# Substitutions in an antibody Fv against a Methylobacterium FecR domain-containing protein

The target is a FecR domain-containing protein from Methylobacterium, possibly a single domain of it. The site comprises arginine-rich strands and neighbouring loops.

Target sequence: MVAALATLAPERQTGAPTPLRIAVGPAWTAVSLAPVRAAPQLHVSGDGAFSLRIDGTRVVRVAPDEGITVGTSYLRSLELRATRPTIVTLAPQRD

Starting Fv: VH: QVQLVQSGAEVKKPGASVKVSCKAFGYTFTDDEMHWVRQAPGQGLEWVGWIEIEGGEPNYAQKFQGRVTMTRDTSISTAYMELSRLRSDDTAVYYCARGSMSPESKVIWGQGTMVTVSS VL: DIQMTQSPSSVSASVGDRVTIACRASESISRSLNWYQQRPGKAPQLLIYAASILASGVPSRFSGSGSGTDFTLTINSLQPEDFATYYCQQNRYDPFTFGGGTKLEIK

Co-folded model of the target and the binder:
């Protein structure tokens, strides 16, 4: 089951994009990258454990209270999954 | 009582295929992953791949890409691993193991399935 | 792929001894490290997850430590049932690779 969080405003300017919050469950959920691609890095964290799949191939597991930083320059896709309902926050980062 | 019960031992000739089953008991099968790990006689553990149970999407170690297929049947809480074009160096015990992304979840292994490939 | 290097590959010890087994990852895996015990002829069993948390039912003589790339498993006051092979596994990055194993033998 995929549930969308409150809508993230469409990307209208370059600069500091708004963090995206996504509810994820046991099935892989694809992330729209347009809202966060303006920044060179993306910090991904959750209120529980989750996995992300980068470019359809690399799976990374992230524990609660951990995050992971993913470069956006060559990012082609990002998918999220969690065993239990989890809110994942994707925060664009400069530098 | 959480447990994983695997199908019985198999003897195969080179070039054949084998399909190993792994039936889950005592937990919500669709919330987790099923990993497959093999162990050749006298050797260490080698990860083969995993399948995300809810969506049925697998991910394979590159060494096995093109020869392995992982599936599941959620109606009977059973995962499957099929390995094709068998070679003598595929002789191993094949284990299923419950995986979870939650740090509180316990990894539980099946009893293992011996697959022997010989002429 | 993340390479997991265990040392030593084998160790001889006596009942009552303290044994330490090392596991090194080729890049940081944070605390995403499991330890397994495998007795001859049996499936592996989880001992420790998240580098240091004992799995249910595991005796307190087992402990784990480490973060990043360097991890240890310590067994205090060895018992006869502890003679087995021990494996580490990282579960941060797919593929979720295992160390080569450490065989613990009775002296």
């Amino acid at each position: 089951m995929v549930a969308a969080l409150a809508t993230l405003a469409p990307e209208r300017q370059t600069g500091a994009p708004t963090p995206l919050r996504i509810a994820v469950g046991p099935a892989w959920t694809a992330v729209s990258l347009a809202p966060v691609r303006a920044a060179p890095q993306l910090h991904v964290s959750g209120d529980g454990a989750f996995s992300l799949r980068i470019d359809g191939t690399r799976v990374v597991r992230v524990a609660p209270d951990e995050g992971i930083t993913v470069g956006t320059s060559y990012l082609r896709s990002l998918e999220l999954r969690a065993t239990r309902p989890t809110i994942v926050t994707l925060a664009p980062q400069r530098d | 009582q959480v447990q994983l019960v695997q199908s019985g031992a198999e003897v195969k000739k080179p070039g054949a295929s084998v399909k190993v089953s792994c039936k889950a008991f005592g937990y919500t099968f669709t919330d987790d992953e099923m990993h497959w790990v093999r162990q050749a006689p006298g050797q260490g553990l080698e990860w083969v791949g995993w399948i995300e149970i809810e969506g049925g999407e697998p991910n394979y170690a590159q060494k096995f890409q093109g020869r392995v297929t992982m599936t599941r049947d959620t109606s009977i809480s059973t995962a499957y691993m099929e390995l094709s074009r068998l070679r003598s160096d595929d002789t191993a015990v094949y284990y299923c193991a419950r995986g979870s992304m939650s740090p509180e979840s316990k990894v539980i292994w099946g009893q293992g399935t011996m697959v022997t490939v010989s002429s | 792929d993340i390479q997991m290097t265990q040392s030593p590959s084998s160790v001889s010890a006596s009942v009552g001894d303290r044994v330490t087994i090392a596991c090194r990852a080729s890049e940081s895996i944070s605390r995403s490290l499991n330890w397994y015990q495998q007795r001859p002829g049996k499936a592996p069993q989880l001992l420790i997850y998240a580098a240091s948390i004992l799995a249910s039912g595991v005796p307190s003589r087992f402990s784990g430590s480490g973060s990043g790339t360097d991890f240890t498993l310590t067994i205090n006051s060895l018992q006869p049932e502890d003679f087995a092979t021990y494996y580490c596994q990282q579960n941060r990055y797919d593929p979720f690779t295992f160390g080569g194993g450490t065989k613990l033998e009775i002296k």

Numbering is sequential along each chain rather than by an antibody scheme. All structures and outcomes reflect a computational prediction of the interface, not a laboratory measurement.

## Variant 1

Heavy E33->K (CDR-H1) with heavy N59->S (CDR-H2) comes out behind the starting design in the prediction. Heavy E33 originally forms salt bridges with target R61 and R81, while heavy N59 only grazes target T57. The variant cannot be placed reliably, plausibly because lysine repels those arginines.

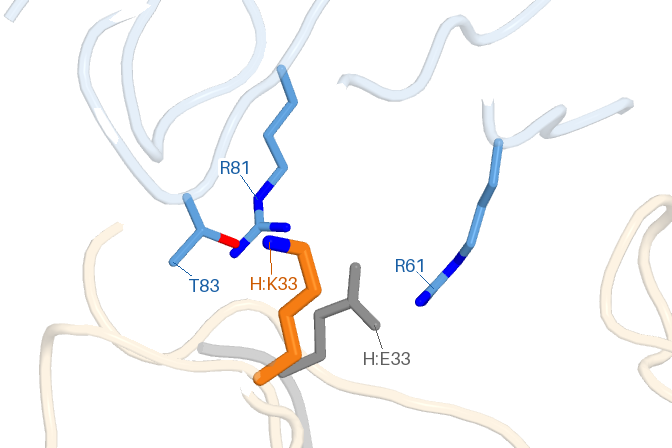
Heavy E33->K on the earlier pose near target R61, R81 and T83, with the old side chain gray, the new orange and target residues blue. The close-ups each come from a single predicted structure, whose polar contacts are dashed; only those that persist from model to model count as bonds in the text.

## Variant 2

With heavy D32->G (CDR-H1) and S102->R (CDR-H3), the prediction falls behind the start. Both original residues lie at the interface's rim, brushing target T83. Their faint contacts do not explain the uncertain pose, although added positive charge may suit this basic site poorly.

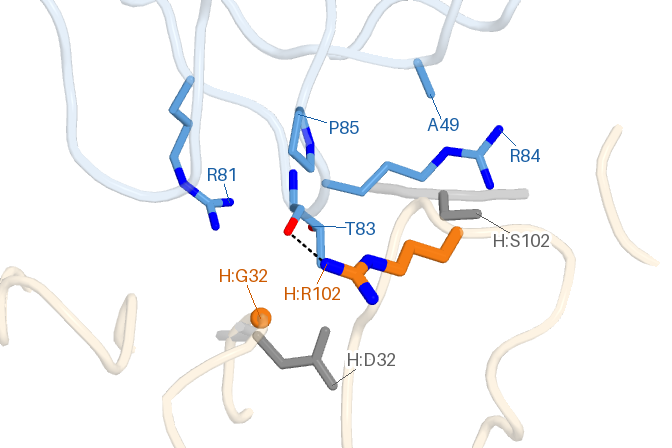
Heavy D32->G and S102->R near target A49, R81, T83 and R84.

## Variant 3

Heavy E33->Y and M101->L (CDR-H3) together come out behind. Tyrosine cannot form the glutamate's salt bridges, and branched leucine replaces a flexible methionine lying against target F50, S51, R61, R81 and A82. Either change could explain why no dependable pose emerges.

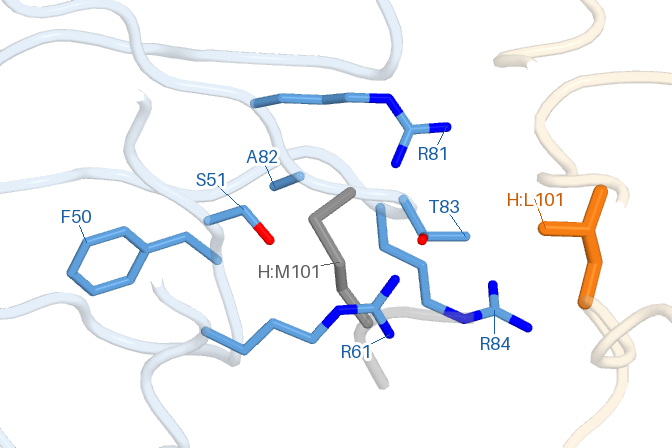
Heavy M101->L on the earlier pose, near target F50, S51, R61 and R81.

## Variant 4

Combining heavy S102->I with light R92->Y and D94->M (CDR-L3) puts the design behind. In the start, light R92 and D94 make backbone hydrogen bonds to target R61 and V59, respectively, and light R92 pairs with target E66. The variant's placement is uncertain; losing that charge pair may loosen the loop's hold on the strand.

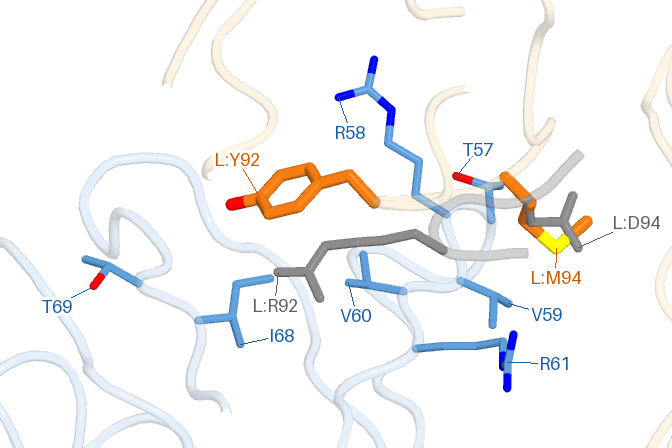
Light R92->Y and D94->M beside target V59, V60 and R61.

## Variant 5

Light Y93->I (CDR-L3) alone comes out behind in the prediction. The tyrosine rests against target R58 and V60, whereas isoleucine yields no reliable arrangement. A flat ring probably covers these side chains better than a branched aliphatic group.

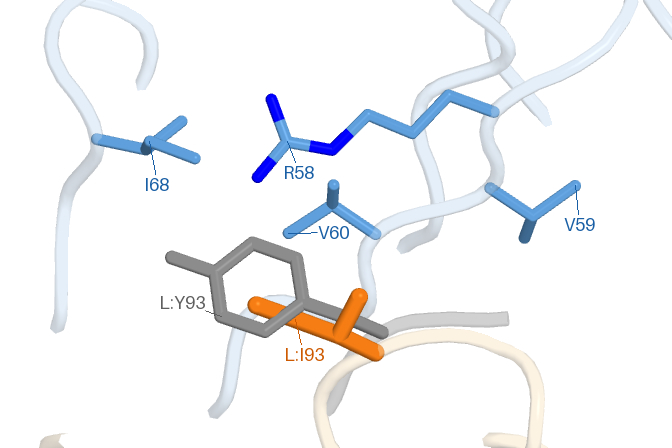
Light Y93->I beside target R58, V59, V60 and I68.

## Variant 6

Heavy M101->W, heavy P103->W and light R92->W leave the variant behind the start. They replace the methionine's packing, the proline's contact with target P64 and the arginine's salt bridge to target E66. Three bulky rings may crowd the interface, but the pose is too uncertain to tell.

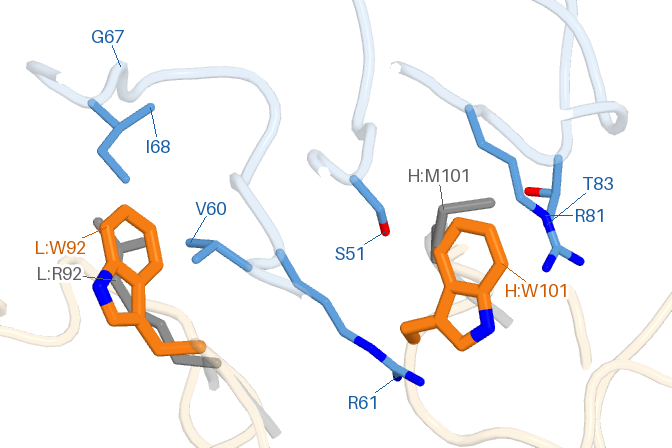
Heavy M101->W and light R92->W near target V60, R61 and R81.

## Variant 7

Heavy E52->D (CDR-H2) with light Y93->F comes out far ahead, and both are carried forward. The shorter acid keeps the salt bridge to target R81, and phenylalanine still covers target R58 and V60. Light D94 gains a salt bridge to target R61, and light R92 settles against target V60. Heavy S100 loses its hydrogen bond to target R61, and heavy M101 loses some packing. This suggests a closer seating of CDR-L3, though the pair does not isolate either substitution.

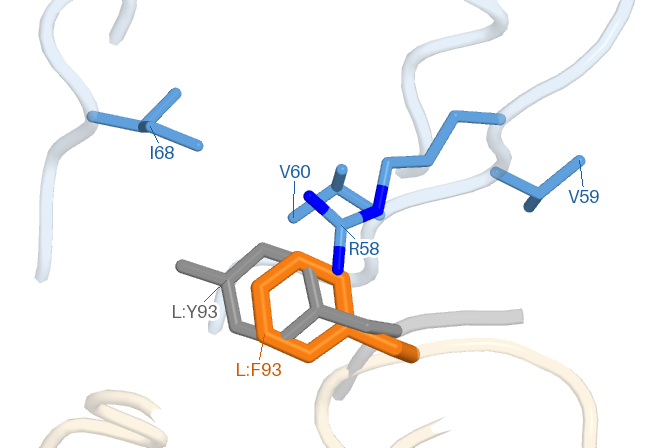
Light Y93->F beside target R58, V59, V60 and I68.

## Variant 8

Adding heavy G99->F (CDR-H3) and light N91->S (CDR-L3) moves the prediction ahead of variant 7, so both are kept. Phenylalanine grazes target R61 where glycine has no lasting contact, and light position 91 stays marginal. Heavy D32 gains a salt bridge to target R84, so the benefit may be indirect.

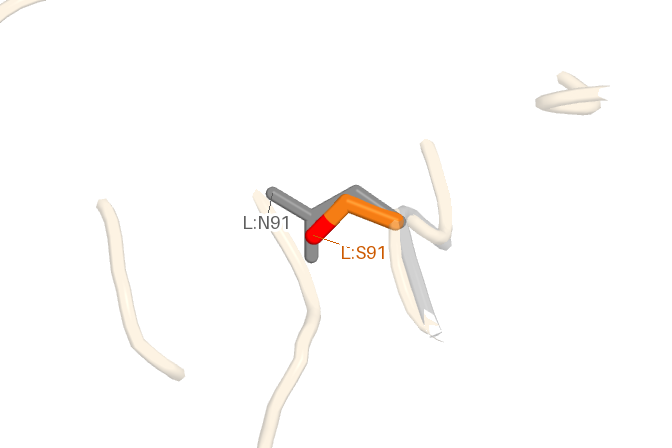
Light N91->S, with no target residue close enough to draw.

## Variant 9

Heavy D31->W (CDR-H1), heavy D52->N and light E27->R (CDR-L1) come out behind variant 8. Tryptophan turns a faint contact into packing across target G25, P26 and T83 to P85. However, asparagine trades the salt bridge to target R81 for hydrogen bonds, and light position 27 loses its bridge to target R58. Heavy D32 also releases target R84. The lost charge pairs apparently outweigh the added packing.

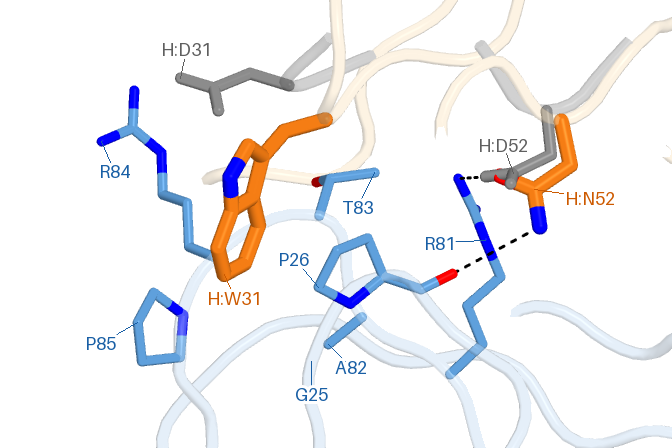
Heavy D31->W and D52->N near target P26, R81 and R84, with the old binder laid onto the new pose.

## Variant 10

With heavy M101->I, light R31->N (CDR-L1) and light F93->W, the design drops far behind. Beforehand, heavy M101 contacts target A49 and R61, light R31 skims target E66, and light F93 covers target R58 and V60. Branching or a larger ring may fit badly, but without a trustworthy pose the cause remains open.

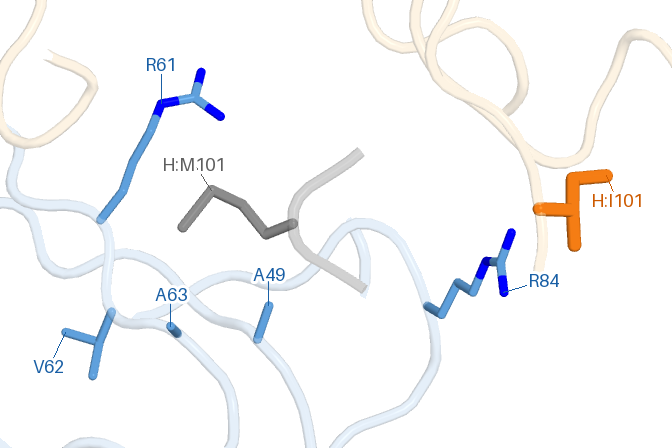
Heavy M101->I on the earlier pose, near target A49, R61 and V62.

## Variant 11

Heavy P103->K and light D94->E finish about level with variant 8 and are not kept. Lysine gives up the proline's contact with target P64, while glutamate preserves the backbone bond to target V59 and the salt bridge to target R61. The proline contact seems dispensable here.

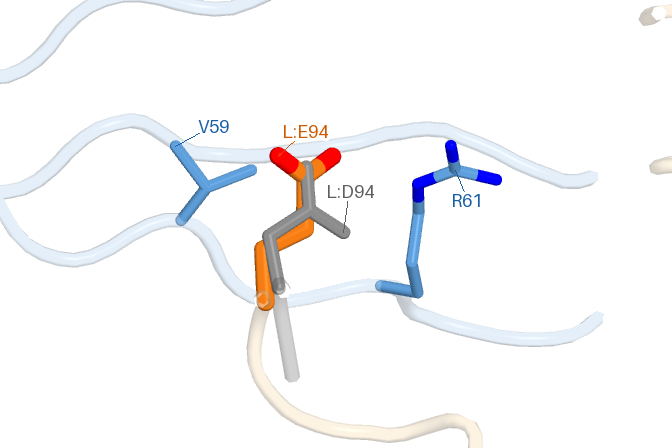
Light D94->E beside target V59 and R61.

## Variant 12

Heavy E54->K (CDR-H2), heavy M101->D and light S30->T (CDR-L1) come out ahead, giving the best design so far. Lysine loses faint contacts with target P26 and T83. Aspartate stays against target A49 but leaves target R61, and threonine retains the hydrogen bond to target E66. These contacts do not explain the gain.

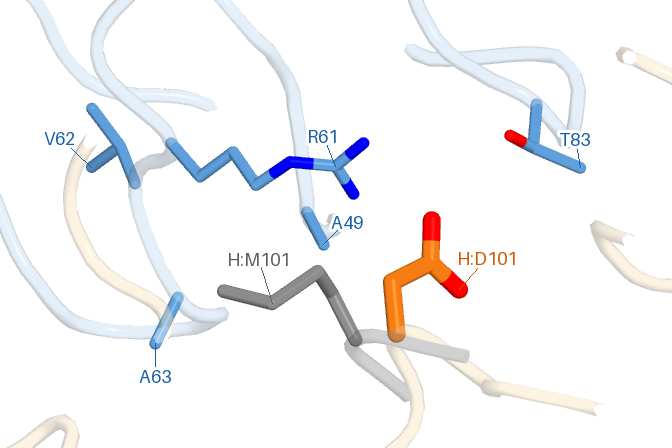
Heavy M101->D near target A49, R61 and T83.

## Variant 13

For heavy V107->D (CDR-H3) with light F93->Y and D94->E, the prediction is about even with variant 12, which is retained. Heavy position 107 stays clear of the target, and the ring packs as before. Light position 94 loses its salt bridge to target R61, and light R92 loses a hydrogen bond there. A new bridge from heavy D101 to target R84 may compensate.

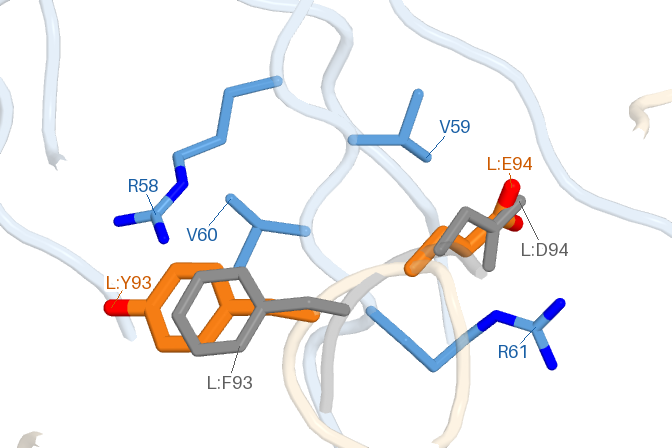
Light F93->Y and D94->E beside target R58, V59, V60 and R61.

## Variant 14

Light F93->Y alone leaves the prediction essentially unchanged and is not adopted. Both rings lie against target R58 and V60, so the hydroxyl appears unimportant. This points to heavy E52->D as the likelier contributor in variant 7, although the background now differs.

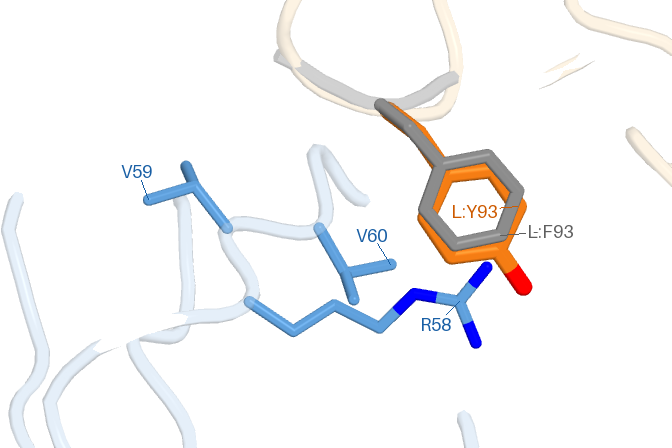
Light F93->Y beside target R58, V59 and V60.

## Variant 15

Heavy E33->Y with light F96->K (CDR-L3) comes out far behind variant 12. The acid bridging target R61 and R81 disappears, and a positive charge replaces the ring against target R61. No credible pose results, consistent with lost attraction and added repulsion.

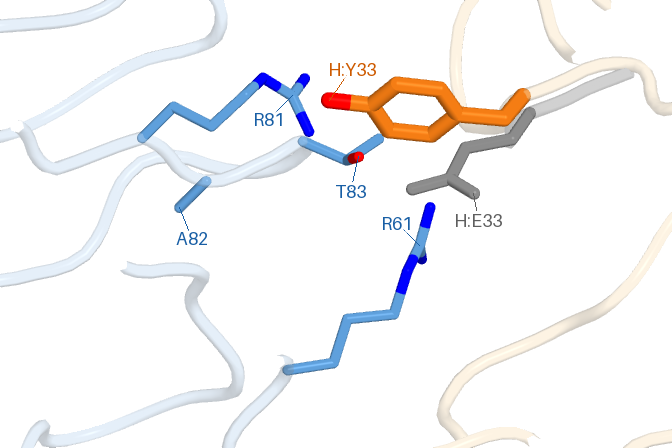
Heavy E33->Y on the earlier pose, near target R61, R81 and T83.

## Variant 16

Heavy D101->Y, light T30->A and light F96->Y put the prediction behind the best design so far. Heavy Y101 still contacts target A49, and light Y96 adds a hydrogen bond to target R61, but alanine loses the hydrogen bond to target E66. That loss, or the removal of an acid near a basic surface, may be responsible.

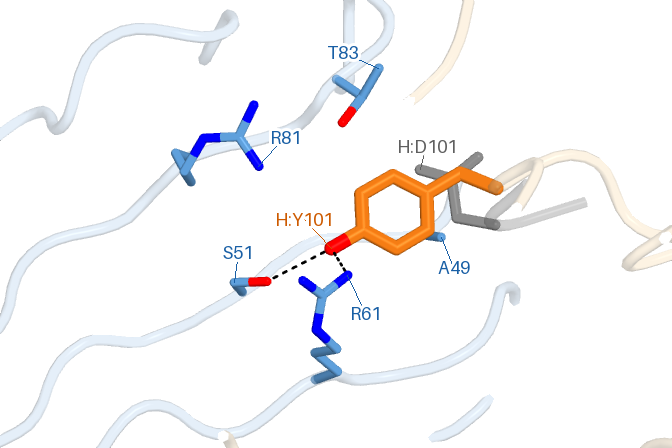
Heavy D101->Y near target A49, S51, R61 and R81.

## Variant 17

Heavy E104->Q (CDR-H3) comes out ahead of variant 12 and is kept. Neither side chain touches the target consistently, but heavy D101 now also rests against target T83. Removing the charge may reposition the loop or ease repulsion from target E66.

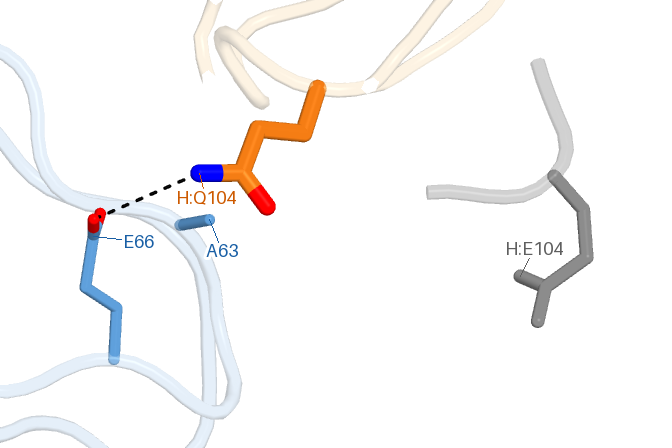
Heavy E104->Q near target A63 and E66, with the old binder laid onto the new pose.

## Final design and target preferences

Variant 17 is the best overall, far ahead of the start and with a confidently predicted interface. It carries heavy E52->D, E54->K, G99->F, M101->D and E104->Q, plus light S30->T, N91->S and Y93->F.

Final Fv: VH: QVQLVQSGAEVKKPGASVKVSCKAFGYTFTDDEMHWVRQAPGQGLEWVGWIDIKGGEPNYAQKFQGRVTMTRDTSISTAYMELSRLRSDDTAVYYCARFSDSPQSKVIWGQGTMVTVSS VL: DIQMTQSPSSVSASVGDRVTIACRASESITRSLNWYQQRPGKAPQLLIYAASILASGVPSRFSGSGSGTDFTLTINSLQPEDFATYYCQQSRFDPFTFGGGTKLEIK

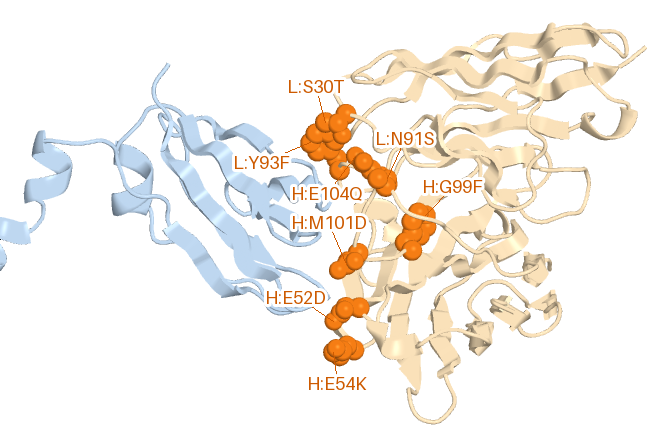
The final complex, with the target pale blue, the binder pale orange and side chains differing from the start as orange spheres.

The predictions favor acids facing the target's arginines: heavy E33 at target R61 and R81, heavy D52 at target R81, heavy D32 at target R84, and light E27 at target R58. CDR-L3 holds the target strand through backbone bonds from light R92 and D94, whose side chains pair with target E66 and R61; glutamate is also tolerated at light 94. Light 93 suits phenylalanine or tyrosine, light F96 supplies a ring against target R61, and a small hydroxyl side chain at light 30 reaches target E66. Heavy 101 accommodates a compact aspartate.

The predictions disfavor isoleucine at light 93. Combined substitutions also argue, less directly, against removing the paired acids, replacing light R92, placing lysine beside target R61, or putting branched hydrophobic or aromatic residues at heavy 101.